# Interface mutations in a minibinder against an MD-2-related lipid-recognition protein

The starting design was a helical, 79-residue minibinder resting against a largely hydrophobic patch on an MD-2-related lipid-recognition domain-containing protein from Myida.

Target sequence: MYKNCGPDSIKYISMDPCEIEPCVFTKGENVSVTIDFTTNSTVTDVQAKVYGEVAGVFVPFALPNPDGCQGCDLTCPLGAGEQSYTNTFPVLAIYPEIKVVVKWELLDQDSNTLVCFEFPMQITESAGNIY

Starting binder sequence: SKEELLEEAERILKEAKELMEENLNNPKIRAFYEESKEAMEKYQRKIEEYRKTSTDEEEAEEVLLGILFIYFQAVALLQ

Backbone model:
């Protein structure tokens, strides 16, 4: 379950692994996010900006690949219509164990919001520290 | 203690700023530094506020964790 913070454009969001909310991600895992959304006009660039809220402050998350037009299953330029964005990133071992609310934005070439949603997540130790 | 957690938070915040400012020739560090400036300013203000108010140890720990998250991302970008 997610909370929309942008236009009414999102059709479906999935995350893997995430069987039960809040999504729990283990250090050393790869996490995949898929966002099915619609666009109303031509979009030439898609940039992802992701944040985690900790202690009331939105901390940016440095995605390995913030360019949605490269390797994210989008064909840019996007025409108006249905689009499906997928990105994968590792949960690095150096990250602290935290519970955060994640905000995920996709922005166009003019920094207009295409997608914005928030979801709770938790980063936990590698499988060796969790039974 | 709260005081020790806030001192550690302030120390690590300073270290994160210095680490990034010393490595601005790295494009990933430069981008992350620019994106994280507001967060770092907000955490600095929270540290100052928490020293003056009746916040508890758990609140100070959360600030430290947020700052550690900034610091460790900067470290990872340099590897």
């Amino acid at each position: 379950m997610y909370k929309n913070c942008g236009p009414d454009s999102i059709k479906y969001i999935s995350m893997d692994p995430c069987e039960i909310e809040p999504c729990v991600f283990t250090k050393g895992e790869n996490v995949s996010v898929t966002i099915d959304f619609t666009t109303n006009s031509t979009v030439t660039d898609v940039q992802a900006k992701v944040y985690g809220e900790v202690a009331g402050v939105f901390v940016p998350f440095a995605l390995p690949n913030p360019d949605g037009c490269q390797g994210c299953d989008l064909t840019c330029p996007l025409g108006a219509g249905e689009q499906s964005y997928t990105n994968t990133f590792p949960v690095l071992a150096i990250y602290p164990e935290i519970k955060v609310v994640v905000k995920w934005e996709l922005l166009d070439q003019d920094s207009n919001t295409l997608v914005c949603f928030e979801f709770p997540m938790q980063i936990t130790e590698s499988a060796g520290n969790i039974y | 203690s709260k005081e020790e957690l806030l001192e550690e938070a302030e120390r690590i915040l300073k270290e994160a700023k210095e680490l990034m400012e010393e490595n601005l020739n790295n494009p990933k560090i430069r981008a992350f530094y620019e994106e994280s400036k507001e967060a770092m300013e907000k955490y600095q203000r929270k540290i100052e506020e928490y020293r003056k108010t009746s916040t508890d140890e758990e609140e100070a720990e959360e600030v430290l964790l947020g700052i550690l998250f900034i610091y460790f991302q900067a470290v990872a970008l340099l590897q």

Binder helix 2 lay along target V57, V59 and P60, with its Y43 hydrogen bonded to the backbone of target V54. On helix 3, F69 touched target V59, F61, Y95, P96 and I98, while Q73 hydrogen bonded to the backbone of target P60 and A62.

All structures and binding effects were computed, not measured, with each effect judged from how a structure prediction model rated the interface. Each round mutated the reference, the best binder up to that point.

## Round 1: Y to W at position 43, I to L at position 70

These mutations made predicted binding weaker. W43 spread onto target V54 and A55 but lost the tyrosine's backbone hydrogen bond, while L70 still touched target V59. The larger ring may have fitted less well.

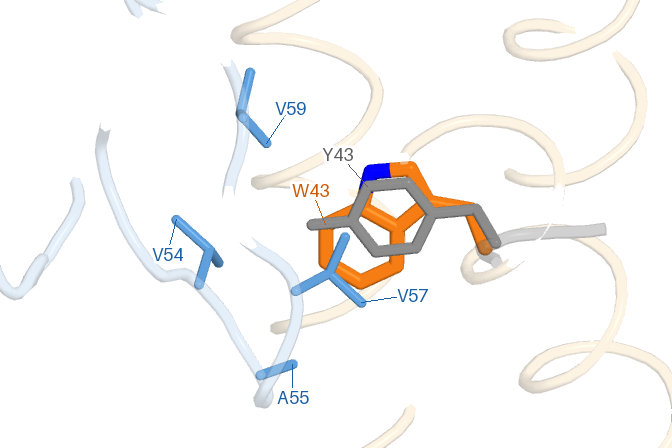
Y to W at position 43 near target V54, A55, V57 and V59, with the old side chain gray, the new one orange and target residues blue. These views use one predicted model apiece and draw its polar contacts as dashes; only those that persist from model to model count as bonds in the text.

## Round 2: E to K at position 35, A to M at position 76

With this pair, the modelled interaction was undermined. K35 still touched target P60, but placed a positive charge near target K49, possibly causing repulsion. M76 packed more fully against target L92 and I94, while binder V75 lost target I94.

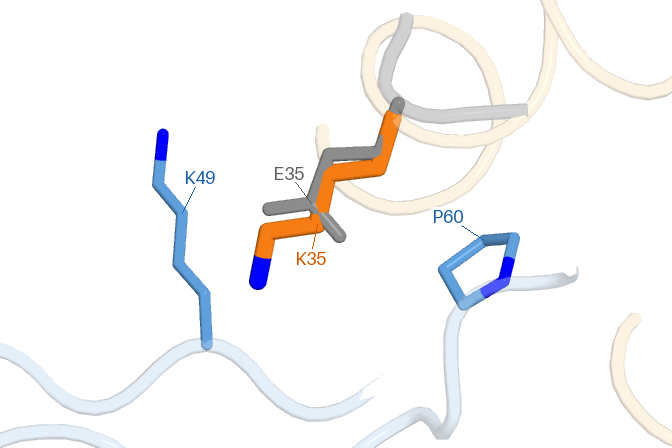
E to K at position 35 near target K49 and P60.

## Round 3: F to I at position 32, A to Q at 39, K to D at 42, Y to L at 43

Against the reference, predicted binding was far weaker. No reliable bound arrangement emerged. Removing aromatic rings from target P60, A62, V57 and V59 may have loosened helix 2.

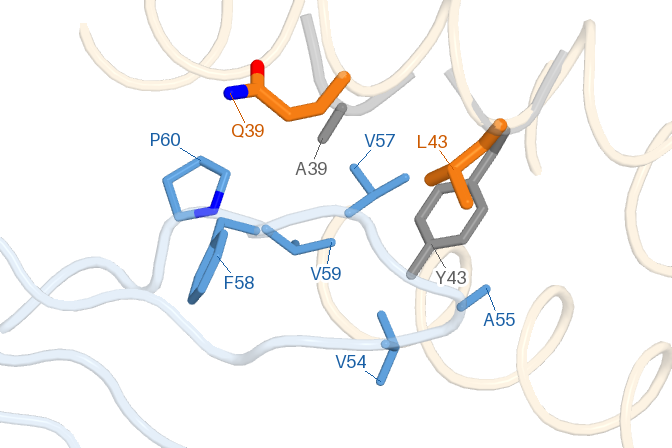
Y to L at position 43 and A to Q at 39 near target V57, F58, V59 and P60.

## Round 4: F to Y at position 32, S to G at position 36

The computed verdict was roughly neutral. Y32 kept the packing and added a hydrogen bond to the backbone of target P60, which G36 now only grazed. Gains and losses may have cancelled, and the reference was retained.

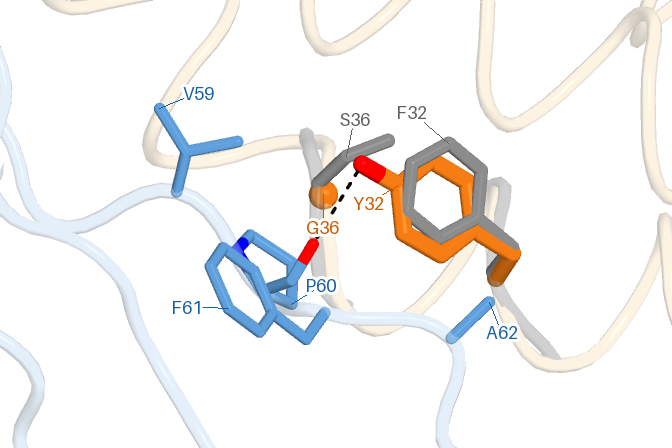
F to Y at position 32 and S to G at 36 near target P60 and A62.

## Round 5: Y to W at position 43, G to L at 66, F to L at 69, L to G at 77

Carrying these mutations, the binder was predicted to attach far less firmly. The model could not place it confidently. Leucine at 66 may have crowded target V54 and V59, although no mutation was isolated.

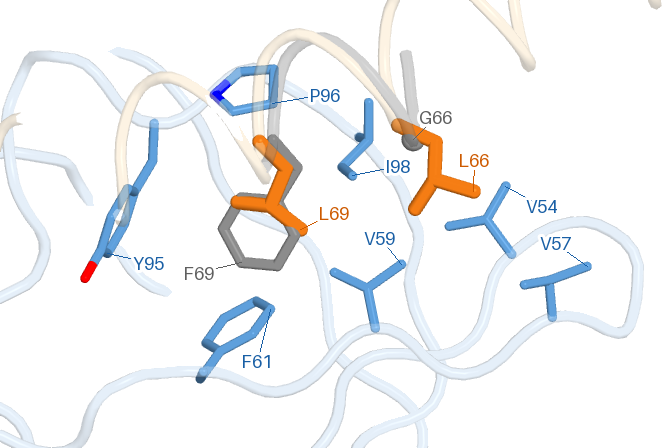
F to L at position 69 and G to L at 66 near target V54, V59, F61 and Y95.

## Round 6: A to V at position 39, K to E at 46, F to I at 69, I to V at 70

The effect of this set was to lower predicted affinity. V39 packed more closely on target V57, V59 and P60, but E46 and V70 drew away. I69 kept only target F61 and P96, suggesting that its branched side chain filled the site poorly.

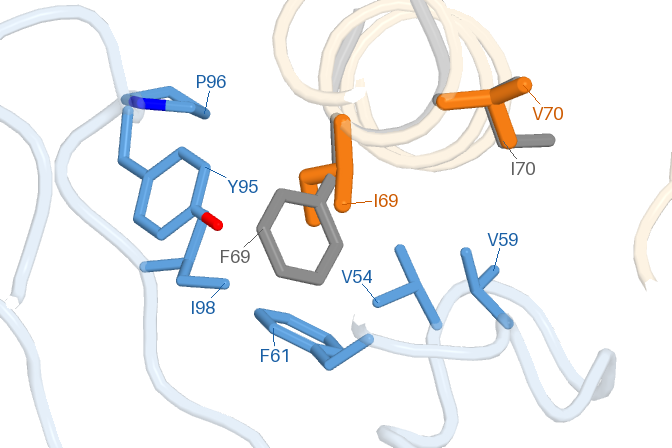
F to I at position 69 and I to V at 70 near target V59, F61 and P96.

## Round 7: F to I at position 32, F to N at 69, Q to A at 73, L to F at 77

These mutations made predicted binding far weaker. No dependable complex was obtained. Plausibly, polar N69 suited its hydrophobic site badly, and A73 could not replace the glutamine's hydrogen bonds.

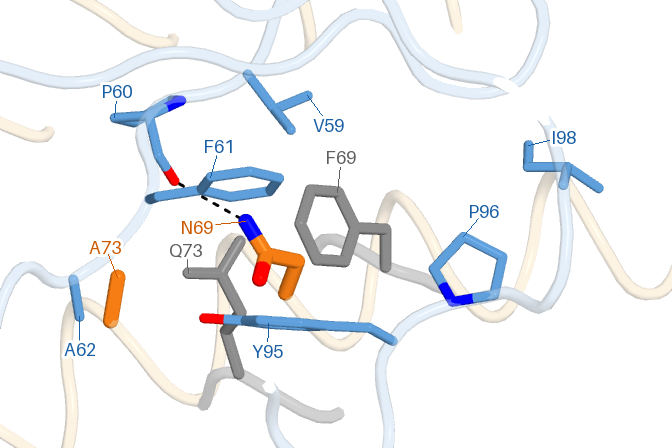
F to N at position 69 and Q to A at 73 near target P60, F61, A62 and Y95.

## Round 8: E to M at position 35, Q to L at position 73

This pair undermined the modelled interaction. M35 stayed on target P60. L73 touched target Y95 but lacked an amide to bond to the backbone of target P60 and A62, a likely cost.

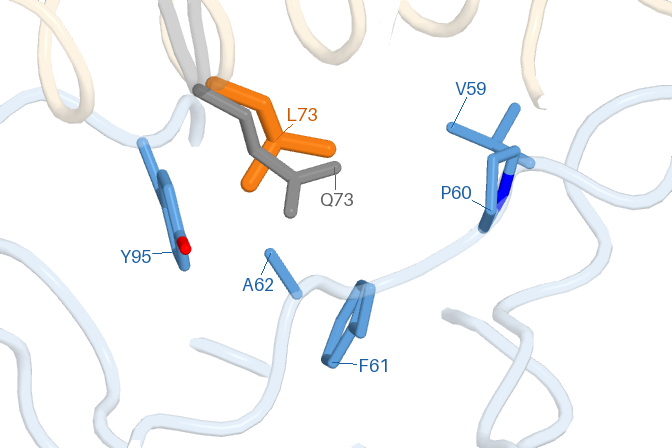
Q to L at position 73 near target P60, A62 and Y95.

## Round 9: S to G at position 36, Y to M at 43, F to L at 72, L to Y at 77

Relative to the reference, predicted binding was weaker. L72 and Y77 kept their partners, but G36 receded from target P60. Flexible M43 held only target V57, suggesting that a ring better spanned target V57 and V59.

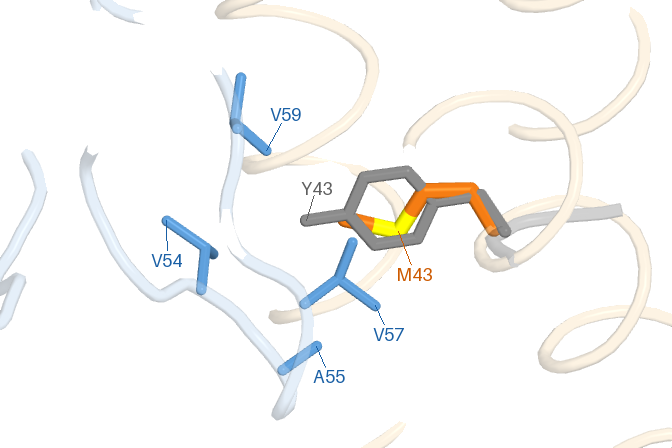
Y to M at position 43 near target V54, V57 and V59.

## Round 10: E to Q at position 35, L to W at 65, Q to F at 73, L to N at 77

The computed verdict was a loss. F73 packed broadly across target P60, F61, A62 and Y95, but gave up the backbone hydrogen bonds. W65 shifted from target I98 to P96, and N77 withdrew from target A62. The added packing apparently did not compensate.

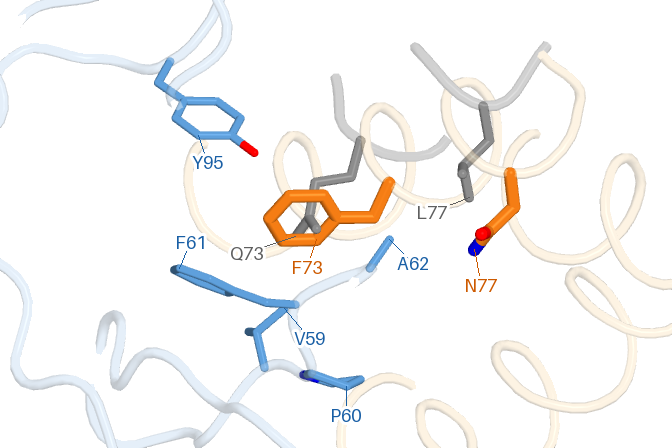
Q to F at position 73 and L to N at 77 near target P60, F61, A62 and Y95.

## Round 11: E to V at position 35, K to I at 46, L to A at 65, Q to L at 73

With these mutations, the binder was expected to attach far less firmly. I46 loosened from target V57, A65 left target I98, and L73 again lacked the hydrogen bonds. Binder F69 also lost target F61 and Y95, so the damage appeared widespread.

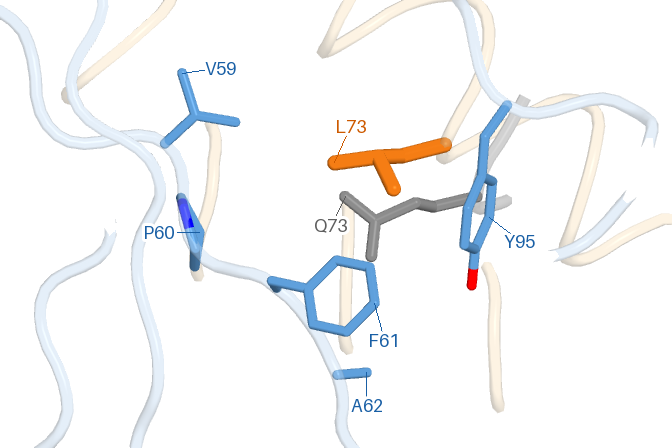
Q to L at position 73 near target P60, F61 and Y95.

## Round 12: K to Y at position 42, F to V at position 69

This pair's effect was lower predicted affinity. Y42 gained a hydrogen bond to the backbone of target A55, but binder K46 left target V57. Like isoleucine, V69 reached only target F61 and P96, and was perhaps too short.

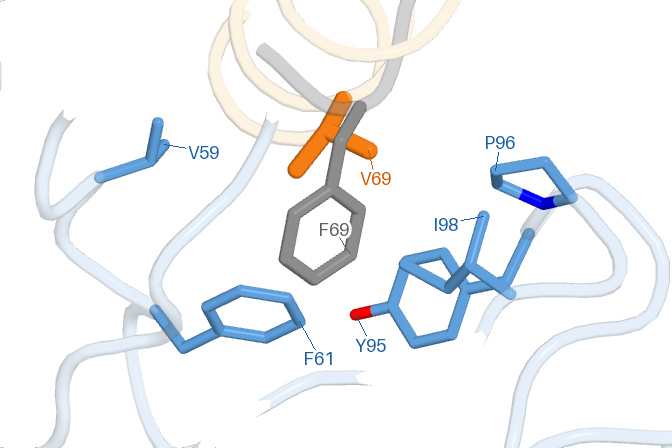
F to V at position 69 near target F61, Y95 and P96.

## Round 13: L to D at position 5, Y to F at 43, E to Q at 62, F to L at 69

These mutations made predicted binding stronger, and the design became the reference. F43 kept target V57 and V59 without the hydrogen bond, which was evidently dispensable here. L69 lost target V59 and I98 but, unlike isoleucine or valine, retained target Y95. Q62 skimmed the target and D5 lay outside the interface. The contacts did not clearly explain the gain.

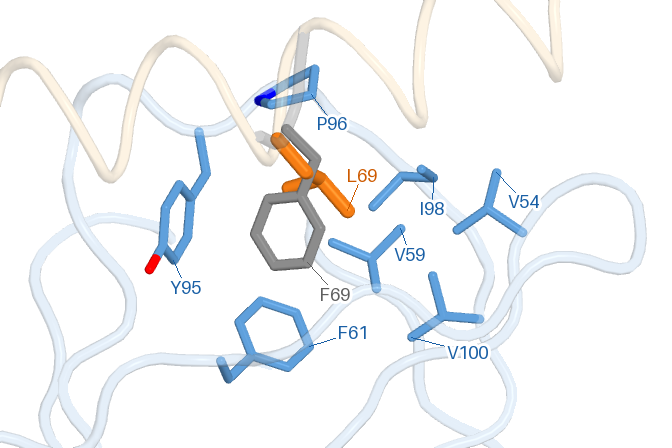
F to L at position 69 near target F61, Y95 and P96.

## Round 14: K to E at position 52, S to A at position 54

The modelled interaction was essentially undisturbed by this pair. Neither binder position touched the target consistently, before or after, and the reference stood.

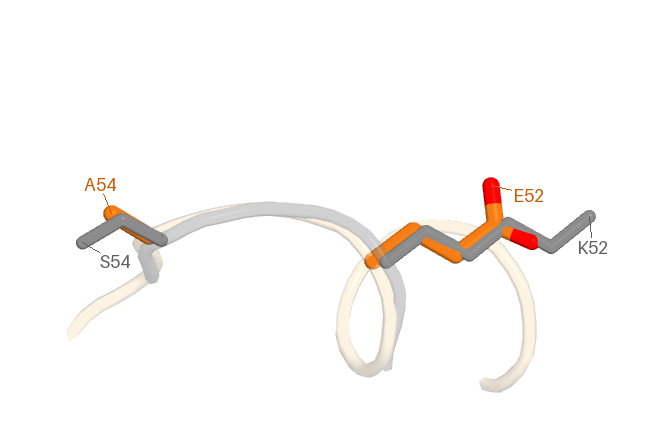
K to E at position 52 and S to A at 54, with no target residue close enough to show.

## Round 15: A to P at position 39, F to A at position 72

Compared with the reference, predicted binding was stronger, and both mutations were kept. P39 remained only lightly in contact. A72 still met target I94 and Y95 but released P96, while binder L68 gained target P96 and binder V75 regained target I94. Removing the ring may have let helix 3 settle, though the proline could also have contributed.

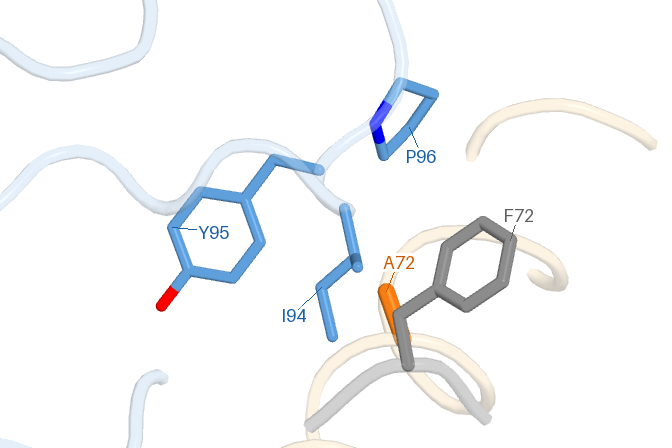
F to A at position 72 near target I94, Y95 and P96.

## Round 16: E to A at position 41, L to R at position 68

The computed verdict was about neutral. R68 touched target P96 as leucine had, presumably through its aliphatic stem, and position 41 made no lasting contact. Neither mutation was kept.

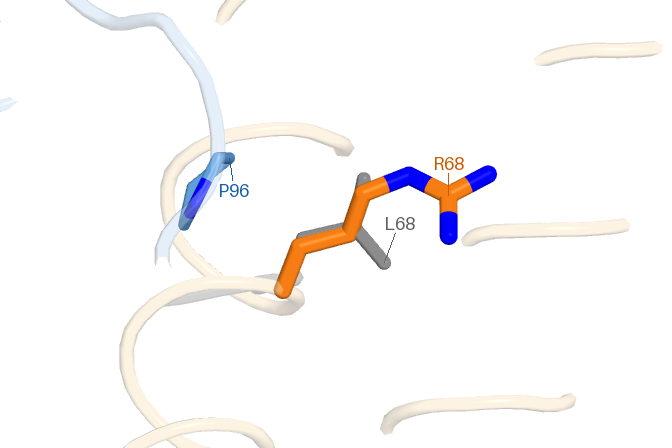
L to R at position 68 near target P96.

## Round 17: E to G at position 22, L to R at position 68

Carrying this pair, the binder was predicted to attach about as firmly. R68 again rested on target P96, and position 22 lay outside the interface. The reference was unchanged.

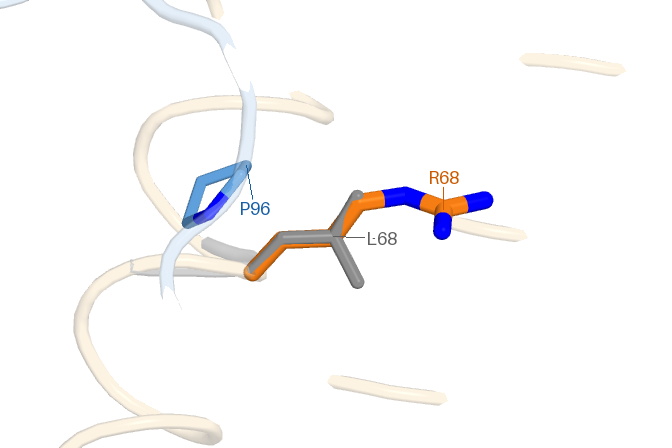
L to R at position 68 beside target P96.

## The final design

The best design combined the mutations of rounds 13 and 15, and was predicted to bind far better than the start.

Final binder sequence: SKEEDLEEAERILKEAKELMEENLNNPKIRAFYEESKEPMEKFQRKIEEYRKTSTDEEEAEQVLLGILLIYAQAVALLQ

In its confidently modelled interface, binder E35 formed a salt bridge with target K49, binder K46 hydrogen bonded to the backbone of target A55, and binder L69 also reached target V59.

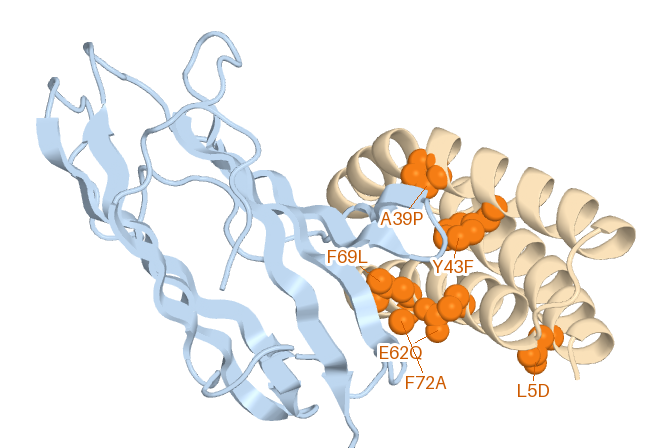
The final complex, with the target pale blue, the binder pale orange and side chains differing from the start as orange spheres.

## What the predictions favored

Because mutations came in groups, preferences at single positions remained inferences. On binder helix 2, the predictions favored aromatic rings at 32, over target P60 and A62, and at 43, over target V57 and V59, with glutamate at 35 near target K49 and lysines at 42 and 46 along target V57.

On helix 3, they favored leucine at 69 against target F61, Y95 and P96, flanked by hydrophobic L65, I70, V75 and L77. Alanine at 72 did well alongside proline at 39, and position 68 tolerated arginine. Glutamine at 73 supplied hydrogen bonds to the target backbone, and every design replacing it fared worse.

The predictions argued against replacing E35, tryptophan or nonaromatic residues at 43, valine, isoleucine or asparagine at 69, and bulk at 66. Extra hydrophobic contact alone did not ensure better predicted binding.